The target is the RQC P-site tRNA stabilizing factor from Helicobacter.

Target sequence: MRVDKFINTANIVKKRSLAQDMCESGVVFVNGSVVKSSRNVKIGDVIELKYLNGTKRYRVLEIPILKSIPKSQSQRYAIEI

Starting antibody Fv, numbered sequentially along each chain: VH: QVQLQESGPGLVKPSETLSLTCTVSGFSITRYALHWVRQAPGKGLEWLGVIYLFISIIYNTPFTSRLTISVDTSKNQFSLKLSSVTAADTAVYYCARMKRLAFDHWGQGTLVTVSS VL: EIVLTQSPDFQSVTPKEKVTITCRASQSVDDMLHWYQQKPDQSPKLLIKHATTLASGIPSRFSGSGSGTDFTLTINSLEAEDAATYYCQQSHIYPLTFGQGTKLEIK

Folding the sequences together gives this model.
């Protein structure tokens, strides 16, 4: 699953278009490096989002099969670390 | 159509603050990461920092204590302030738009000279 | 910090000949390596993005190749207007960095 889709599907970023724009603007990191929006994520990857007030870091636990996930289930797929 | 234009004083005294504004047209500054890059006379390009609206700011390490990048969305502008300047800060300053991780459009550049 | 080292620093070239410029990264930047052309007293212009993709409006005599640490910009039939300084730039790891530049002059 593409990183832009993953962070949207896992409810890390609310809009898919924003998730893609963040990747293309160089503010989304996988395992410490800037990645293209099309980068496929793997279980165990660490995703970072650099915000003005700090960095949010998430570990990928599971790759979703469904296009959308209820917010109550977001922790199944990614946990903040 | 897409245009970026730097403006500000061409001469700044040592120890003072260099202040520049980039005015953009043909796109909204809320959609793209916006960068400052400089080039000392006869030298190469040096990346200073980036702002992505209200989400992210990243500065090049030597500048973290002196550099501020900010936005004014109502004027479609973003700005650079560099404090405590020396002659080493004399350069042409460029603003640039990042699209798909590359600088696809640049301003024309403005020379700032730091001199007494 | 990723250091980008270009070669050569300077080259004097004859029109219509093939020109090759290299960029070597101190560590992998995947394909996130871009090339810019800067003519005297002008701002840089994007030529190649992501190692190989020609930017909009750039003539097909320009091409790029490579991935990881070793990258090449090629001008297959040099034109007089190609006299400029060429820079590689990586966007994989912050801080973003440029190569030192390669200046091409016409003989």
């Amino acid at each position: 699953m593409r990183v832009d889709k993953f962070i949207n599907t896992a409810n890390i970023v609310k809009k898919r278009s924003l998730a893609q724009d963040m990747c293309e603007s160089g503010v989304v990191f996988v395992n410490g490096s800037v990645v293209k929006s099309s980068r496929n994520v793997k279980i165990g990857d660490v995703i970072e989002l650099k915000y003005l007030n700090g960095t949010k870091r998430y570990r990928v636990l599971e790759i979703p099969i469904l296009k959308s996930i209820p917010k109550s289930q977001s922790q199944r797929y990614a946990i903040e670390i | 159509q897409v245009q970026l234009q730097e403006s500000g004083p061409g001469l700044v005294k040592p120890s003072e603050t260099l202040s520049l504004t980039c005015t953009v047209s043909g796109f909204s500054i809320t959609r793209y990461a916006l960068h400052w890059v400089r080039q000392a006379p006869g030298k190469g390009l040096e990346w200073l920092g980036v702002i992505y609206l209200f989400i992210s700011i990243i500065y090049n390490t030597p500048f973290t204590s002196r550099l501020t990048i900010s936005v004014d969305t109502s004027k479609n502008q973003f700005s650079l302030k560099l404090s405590s300047v020396t002659a080493a800060d004399t350069a042409v300053y460029y603003c640039a738009r990042m699209k798909r991780l590359a600088f696809d459009h640049w301003g024309q550049g403005t020379l700032v000279t730091v001199s007494s | 910090e990723i250091v980008l080292t270009q070669s050569p620093d300077f080259q004097s070239v004859t029109p219509k000949e093939k020109v090759t410029i290299t960029c070597r990264a101190s560590q992998s930047v995947d394909d996130m390596l871009h090339w810019y052309q800067q003519k005297p007293d002008q701002s840089p212009k994007l030529l190649i993005k992501h190692a190989t993709t020609l930017a909009s409006g750039i003539p097909s005599r320009f091409s790029g190749s490579g991935s990881g640490t070793d990258f090449t910009l090629t001008i297959n039939s040099l034109e007089a207007e190609d006299a400029a300084t060429y820079y590689c730039q990586q966007s994989h790891i912050y801080p973003l960095t440029f190569g030192q530049g390669t200046k091409l002059e016409i003989k």

All structures here are modeled, and every effect on binding is a computed estimate that no experiment has checked.

Heavy-chain L101->N ranks worse than the starting sequence. Leucine lies against target E24, V34 and K36. Asparagine keeps the main-chain hydrogen bond to E24 and adds side-chain bonds to the backbone of target C23 and E24, but leaves V34 and K36. The new polar bonds apparently cannot repay the lost nonpolar packing.

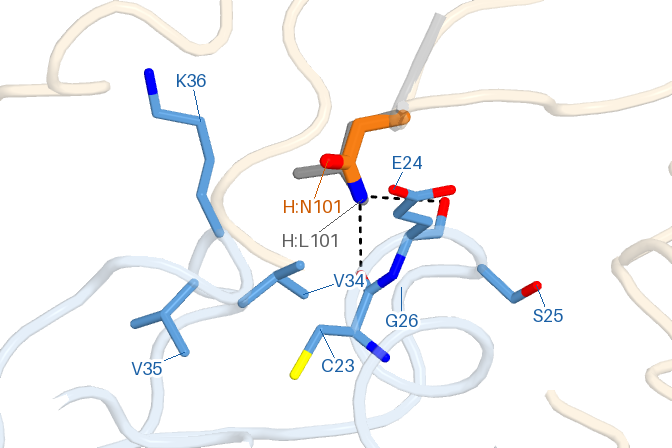
Heavy-chain L101->N, with the old side chain gray, the new one orange, and target residues including C23, E24, V34 and K36 blue. Only one of the repeated predictions is pictured each time, with dashes for its possible hydrogen bonds; the description keeps to bonds found in a majority of the models.

Heavy-chain I58->Y is expected to hurt. Isoleucine rests against target K50, whereas tyrosine finds no lasting contact, perhaps because its ring fits poorly beside this strand.

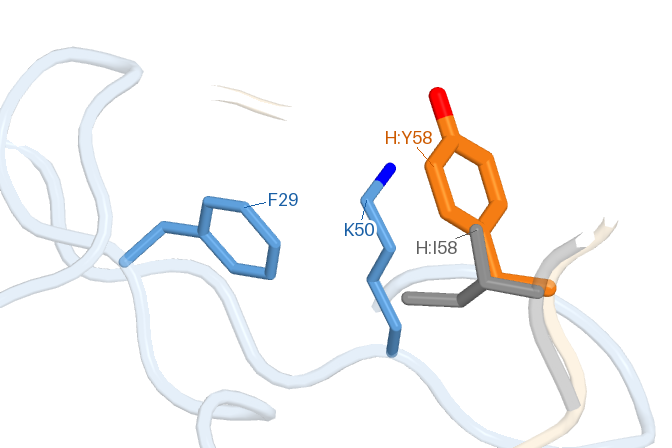
Heavy-chain I58->Y beside target F29 and K50.

With heavy-chain M98->H, computed binding goes down. Methionine sits against target S25, which histidine only grazes, and heavy-chain R100 loses its packing with target E24. The shorter, more polar side chain may cover this helix end less well.

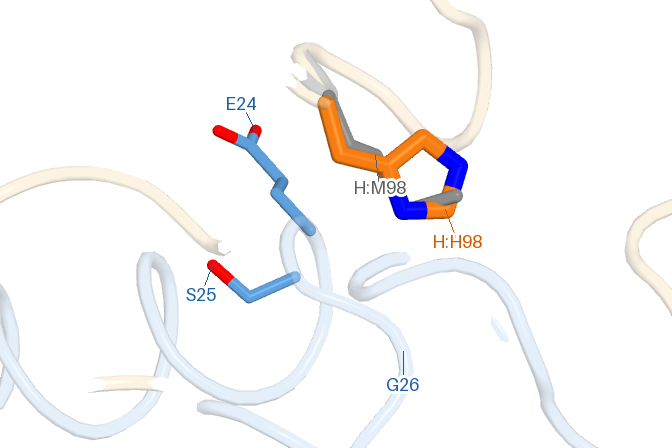
Heavy-chain M98->H near target E24, S25 and G26.

For heavy-chain I57->Y + I58->V, the predicted effect is negative. Tyrosine preserves the contact with target L52, but valine no longer reaches target K50. Heavy-chain S56 also shifts its packing from target V27 to K50. Shortening residue 58 is a plausible cause, though the mutations are not separated.

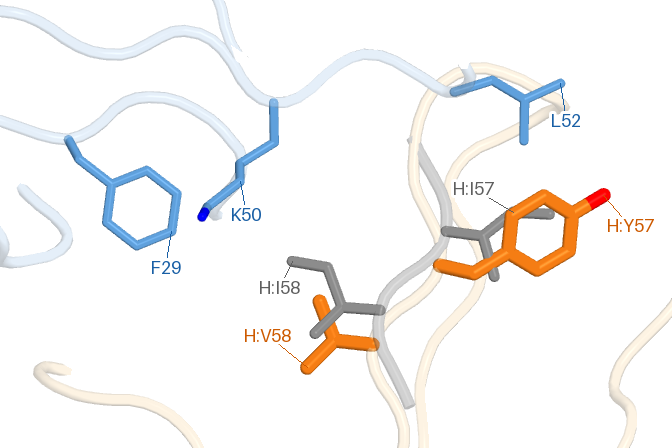
Heavy-chain I57->Y + I58->V with target F29, K50 and L52.

Heavy-chain A33->G + light-chain S91->T ranks better and becomes the parent sequence. Alanine's packing against target S25 gives way to a hydrogen bond from the glycine backbone, while light-chain residue 91 only brushes target V34 in either form. Heavy-chain Y52 gains contact with target L18, and heavy-chain I58 with target F29. Removing the methyl group may allow a closer approach, but either mutation could contribute.

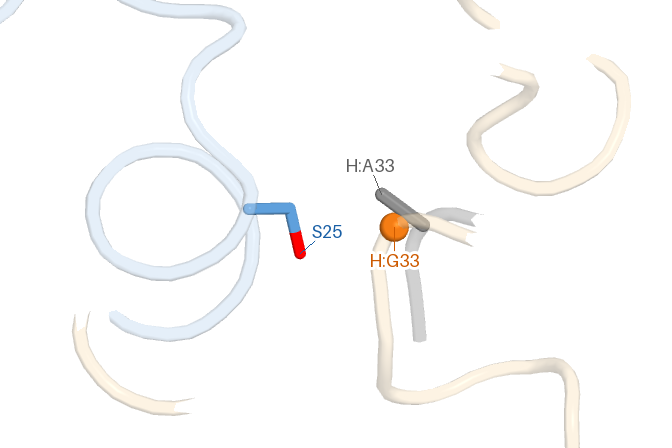
Heavy-chain A33->G next to target S25.

Heavy-chain L101->K + light-chain Y94->H sends computed binding sharply down. In the parent sequence, the leucine covers target E24, V34 and K36, and the tyrosine covers target G26, F29 and V34 while hydrogen bonding to the G26 backbone. The variant cannot be placed reliably, so its contacts are unknown. A positive charge near K36 and a smaller ring over F29 are both possible liabilities.

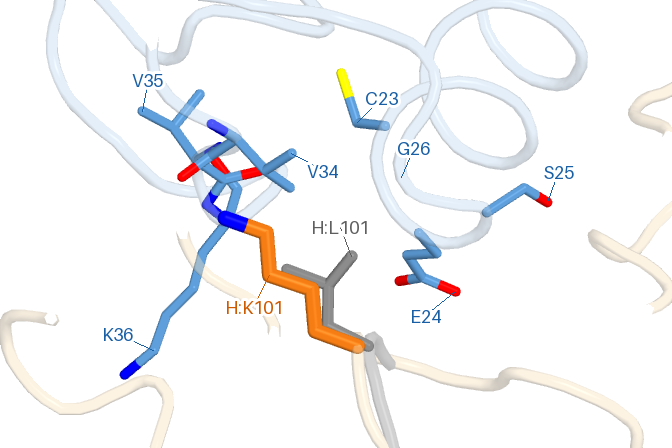
Heavy-chain L101->K, overlaid on the parent sequence's pose, near target E24, V34 and K36.

Heavy-chain Y52->F + R100->G is expected to help, and both mutations are carried forward. The ring stays against target L18, M22 and S25, exchanging V27 for D21. Residue 100 hardly meets target E24 before or after. Dropping the hydroxyl may seat the ring better on the helix, or glycine may relieve the loop of a little-used arginine; this pair cannot distinguish them.

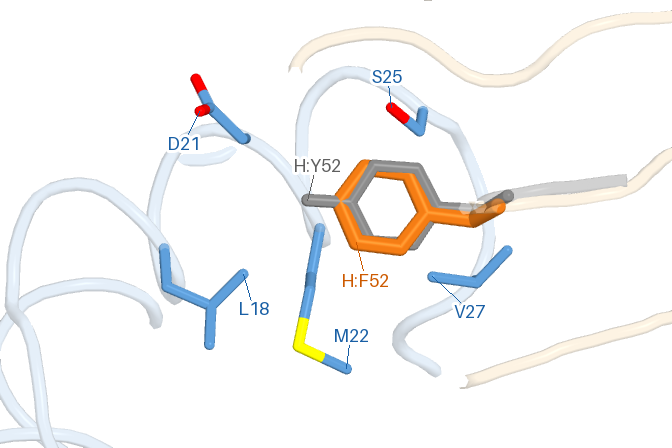
Heavy-chain Y52->F among target L18, D21, M22, S25 and V27.

Heavy-chain F54->D leaves computed binding about level and is not kept. Both residues merely skim target L52, which probably explains why exchanging a ring for a charge matters so little.

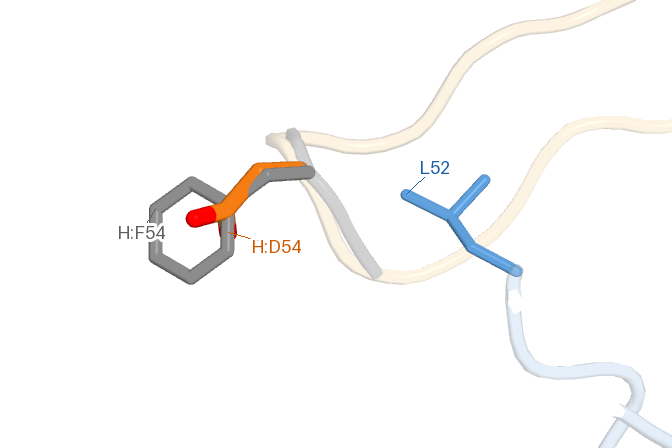
Heavy-chain F54->D near target L52.

Computed binding goes up with heavy-chain L53->G, which joins the parent sequence. Neither residue holds a contact with the target. Elsewhere, heavy-chain F52 picks up target V27, and light-chain M32 loses target K36. Direct contacts do not explain the gain, although a more flexible loop might let the neighboring ring settle.

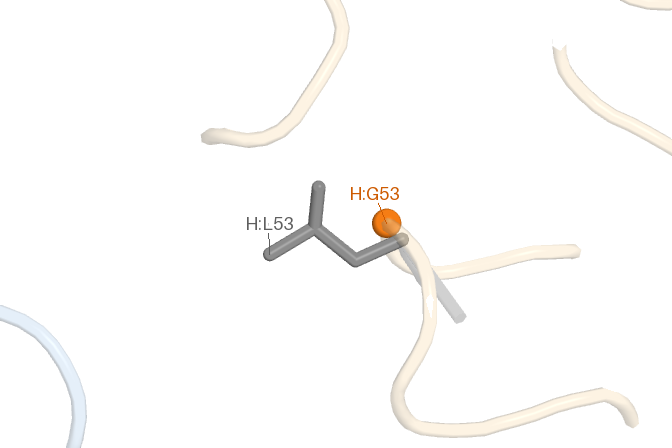
Heavy-chain L53->G, with no target residue close enough to draw.

Heavy-chain G33->A + L101->N ranks far worse. Alanine replaces the backbone hydrogen bond to target S25 with packing, and asparagine again trades target V34 and K36 for bonds to the helix backbone. Heavy-chain I58 loses target F29, while light-chain M32 moves from target V35 to K36. Asparagine is already unfavorable alone, and restoring the methyl group may compound the loss.

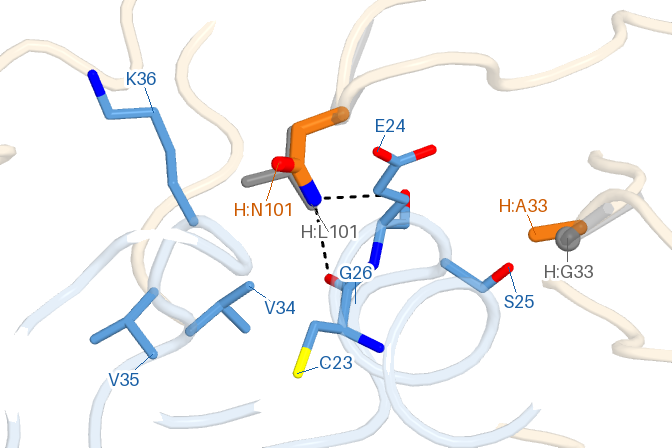
Heavy-chain G33->A + L101->N around target C23, E24, S25, V34 and K36.

The predicted effect of heavy-chain I57->V + light-chain H92->F is neutral, so the parent sequence stands. Valine still meets target L52. Phenylalanine retains packing with target S33 and the main-chain bond to target V34, but lacks histidine's side-chain bond to that backbone. That bond may be dispensable, or offset by new packing between light-chain I93 and target S33.

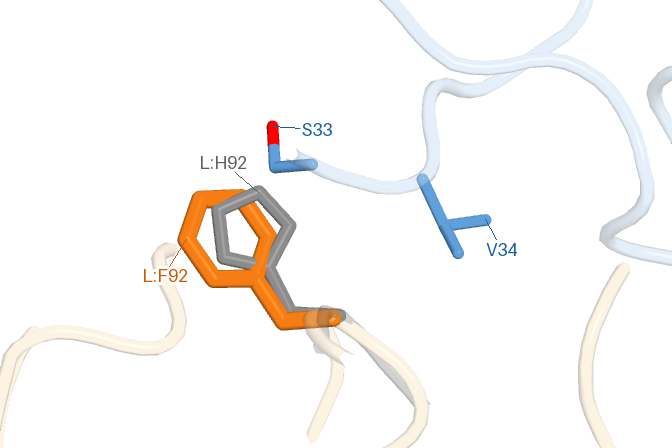
Light-chain H92->F beside target S33 and V34.

Heavy-chain R31->Y + F54->V is expected to hurt. Arginine forms a salt bridge with target D21, whereas tyrosine makes only glancing contact with target D21 and S25. Residue 54 remains at the fringe of target L52. Since that position tolerates aspartate, the lost charge pair is the likelier cause.

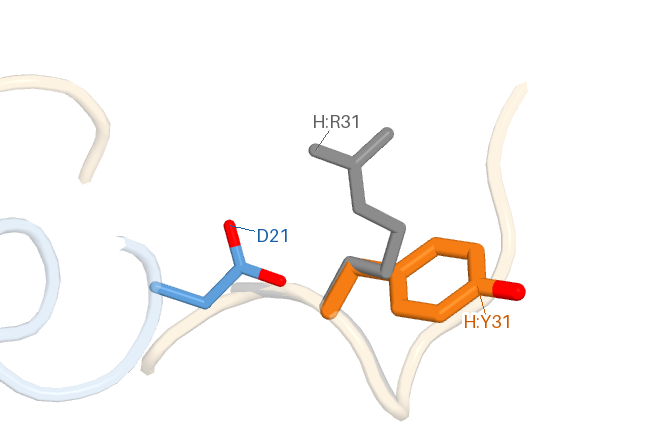
Heavy-chain R31->Y opposite target D21.

The variant with heavy-chain I55->W + I57->W ranks worse. Residue 55 keeps its packing with target Y51 and its backbone bond to target L52, but switches from target L18 to M22. Residue 57 stays on L52, and heavy-chain S56 loses target V27. The bulky indoles may displace a loop that fits better with isoleucines.

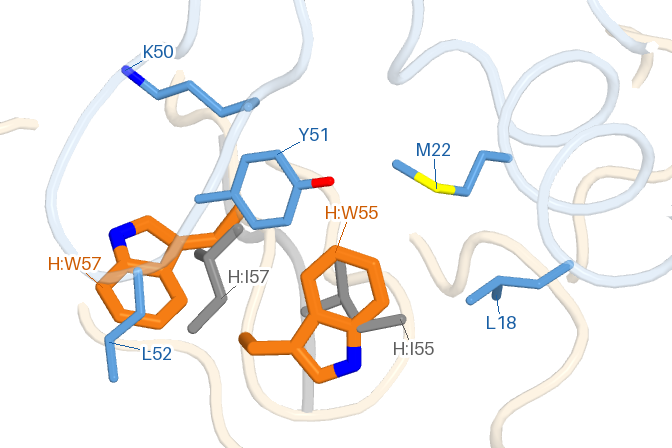
Heavy-chain I55->W + I57->W with target L18, M22, Y51 and L52.

Heavy-chain S28->D + light-chain I93->R ranks about the same and is set aside. Residue 28 has no stable target contact in either form. Arginine turns a marginal contact with target S33 into packing and a hydrogen bond, with no evident net benefit.

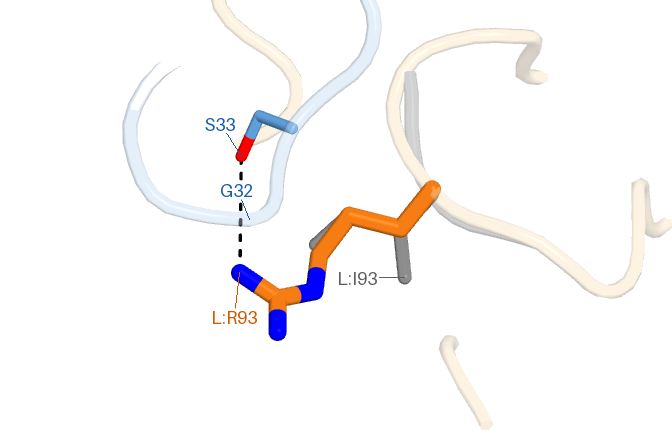
Light-chain I93->R near target G32 and S33.

On its own, light-chain I93->R leaves computed binding essentially unchanged and is not adopted. Arginine again hydrogen bonds to target S33, as light-chain H92 now does, and light-chain M32 regains target K36. The new bonds may only repay the cost of displacing water.

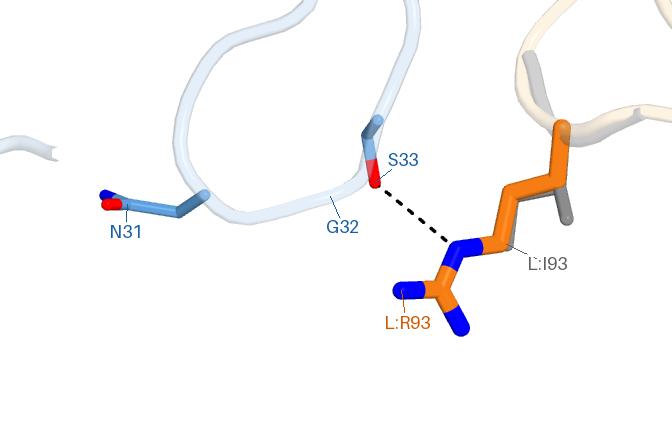
Light-chain I93->R with target N31, G32 and S33.

Heavy-chain I57->V + M98->Y is expected neither to help nor to hurt, and the parent sequence stays. Valine maintains contact with target L52, and tyrosine with target S25. Heavy-chain R31 gains packing against target D21, but heavy-chain I58 loses target F29 and heavy-chain L101 loses its backbone bond to target E24. Compared with histidine at 98, this suggests that a ring is acceptable if it still covers S25.

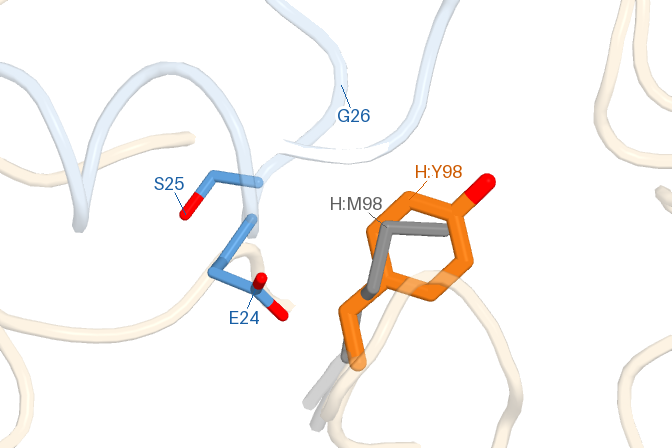
Heavy-chain M98->Y beside target E24, S25 and G26.

For heavy-chain F54->K + I57->V, the predicted effect is negligible, and neither mutation is retained. Lysine, like phenylalanine, scarcely reaches target L52, while valine takes over isoleucine's packing there. Both positions appear to tolerate these exchanges.

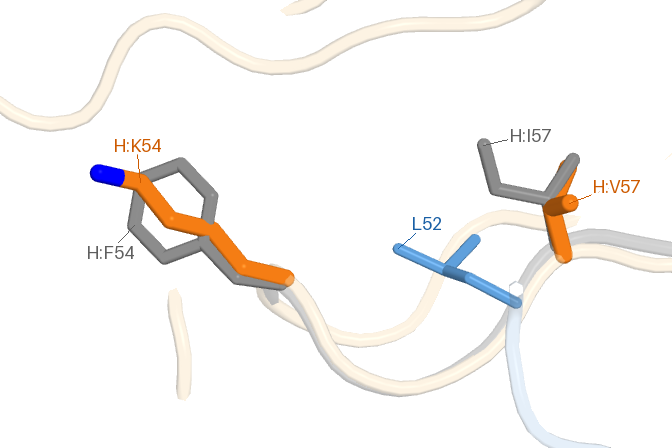
Heavy-chain F54->K + I57->V around target L52.

The best design combines heavy-chain A33->G + Y52->F + L53->G + R100->G with light-chain S91->T. It ranks far better than the start, and its interface is predicted with confidence.

Final sequence: VH: QVQLQESGPGLVKPSETLSLTCTVSGFSITRYGLHWVRQAPGKGLEWLGVIFGFISIIYNTPFTSRLTISVDTSKNQFSLKLSSVTAADTAVYYCARMKGLAFDHWGQGTLVTVSS VL: EIVLTQSPDFQSVTPKEKVTITCRASQSVDDMLHWYQQKPDQSPKLLIKHATTLASGIPSRFSGSGSGTDFTLTINSLEAEDAATYYCQQTHIYPLTFGQGTKLEIK

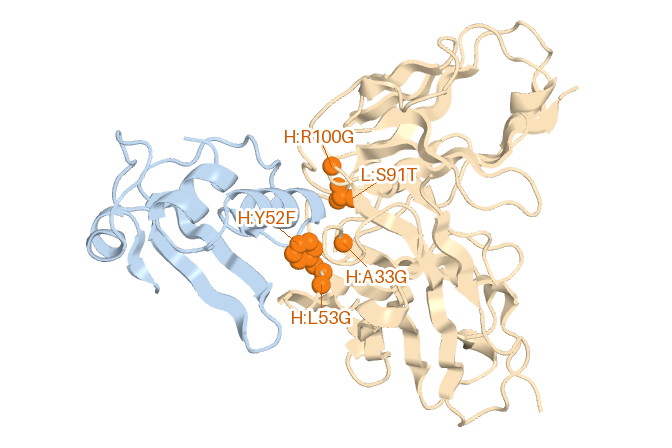
The final complex, with the target pale blue, the binder pale orange and side chains that differ from the start as orange spheres.

Against this target, the predictions favor nonpolar packing supported by hydrogen bonds to the target backbone. On the heavy chain, they favor phenylalanine at 52 over the target helix, arginine at 31 opposite target D21, and leucine at 101 spanning target E24, V34 and K36. Position 98 suits a side chain that covers target S25, such as methionine. Moderate aliphatic residues suit heavy-chain 55, 57 and 58, along target Y51, L52 and F29, with valine tolerated at 57. Glycine is favored at heavy-chain 53 and, on the evidence of paired mutations only, at 33 and 100.

On the light chain, the preferred model pairs D31 with target K36, lays M32 against target V34 and V35, and bonds H92 to the V34 backbone. The light-chain Y94 ring covers target G26, F29 and V34.

The predictions argue against polar replacements for heavy-chain L101, histidine at heavy-chain 98, tyrosine at heavy-chain 58, paired tryptophans at heavy-chain 55 and 57, and giving up the salt bridge to target D21. Changing heavy-chain 54 or adding hydrogen bonds to target S33 brings little expected gain.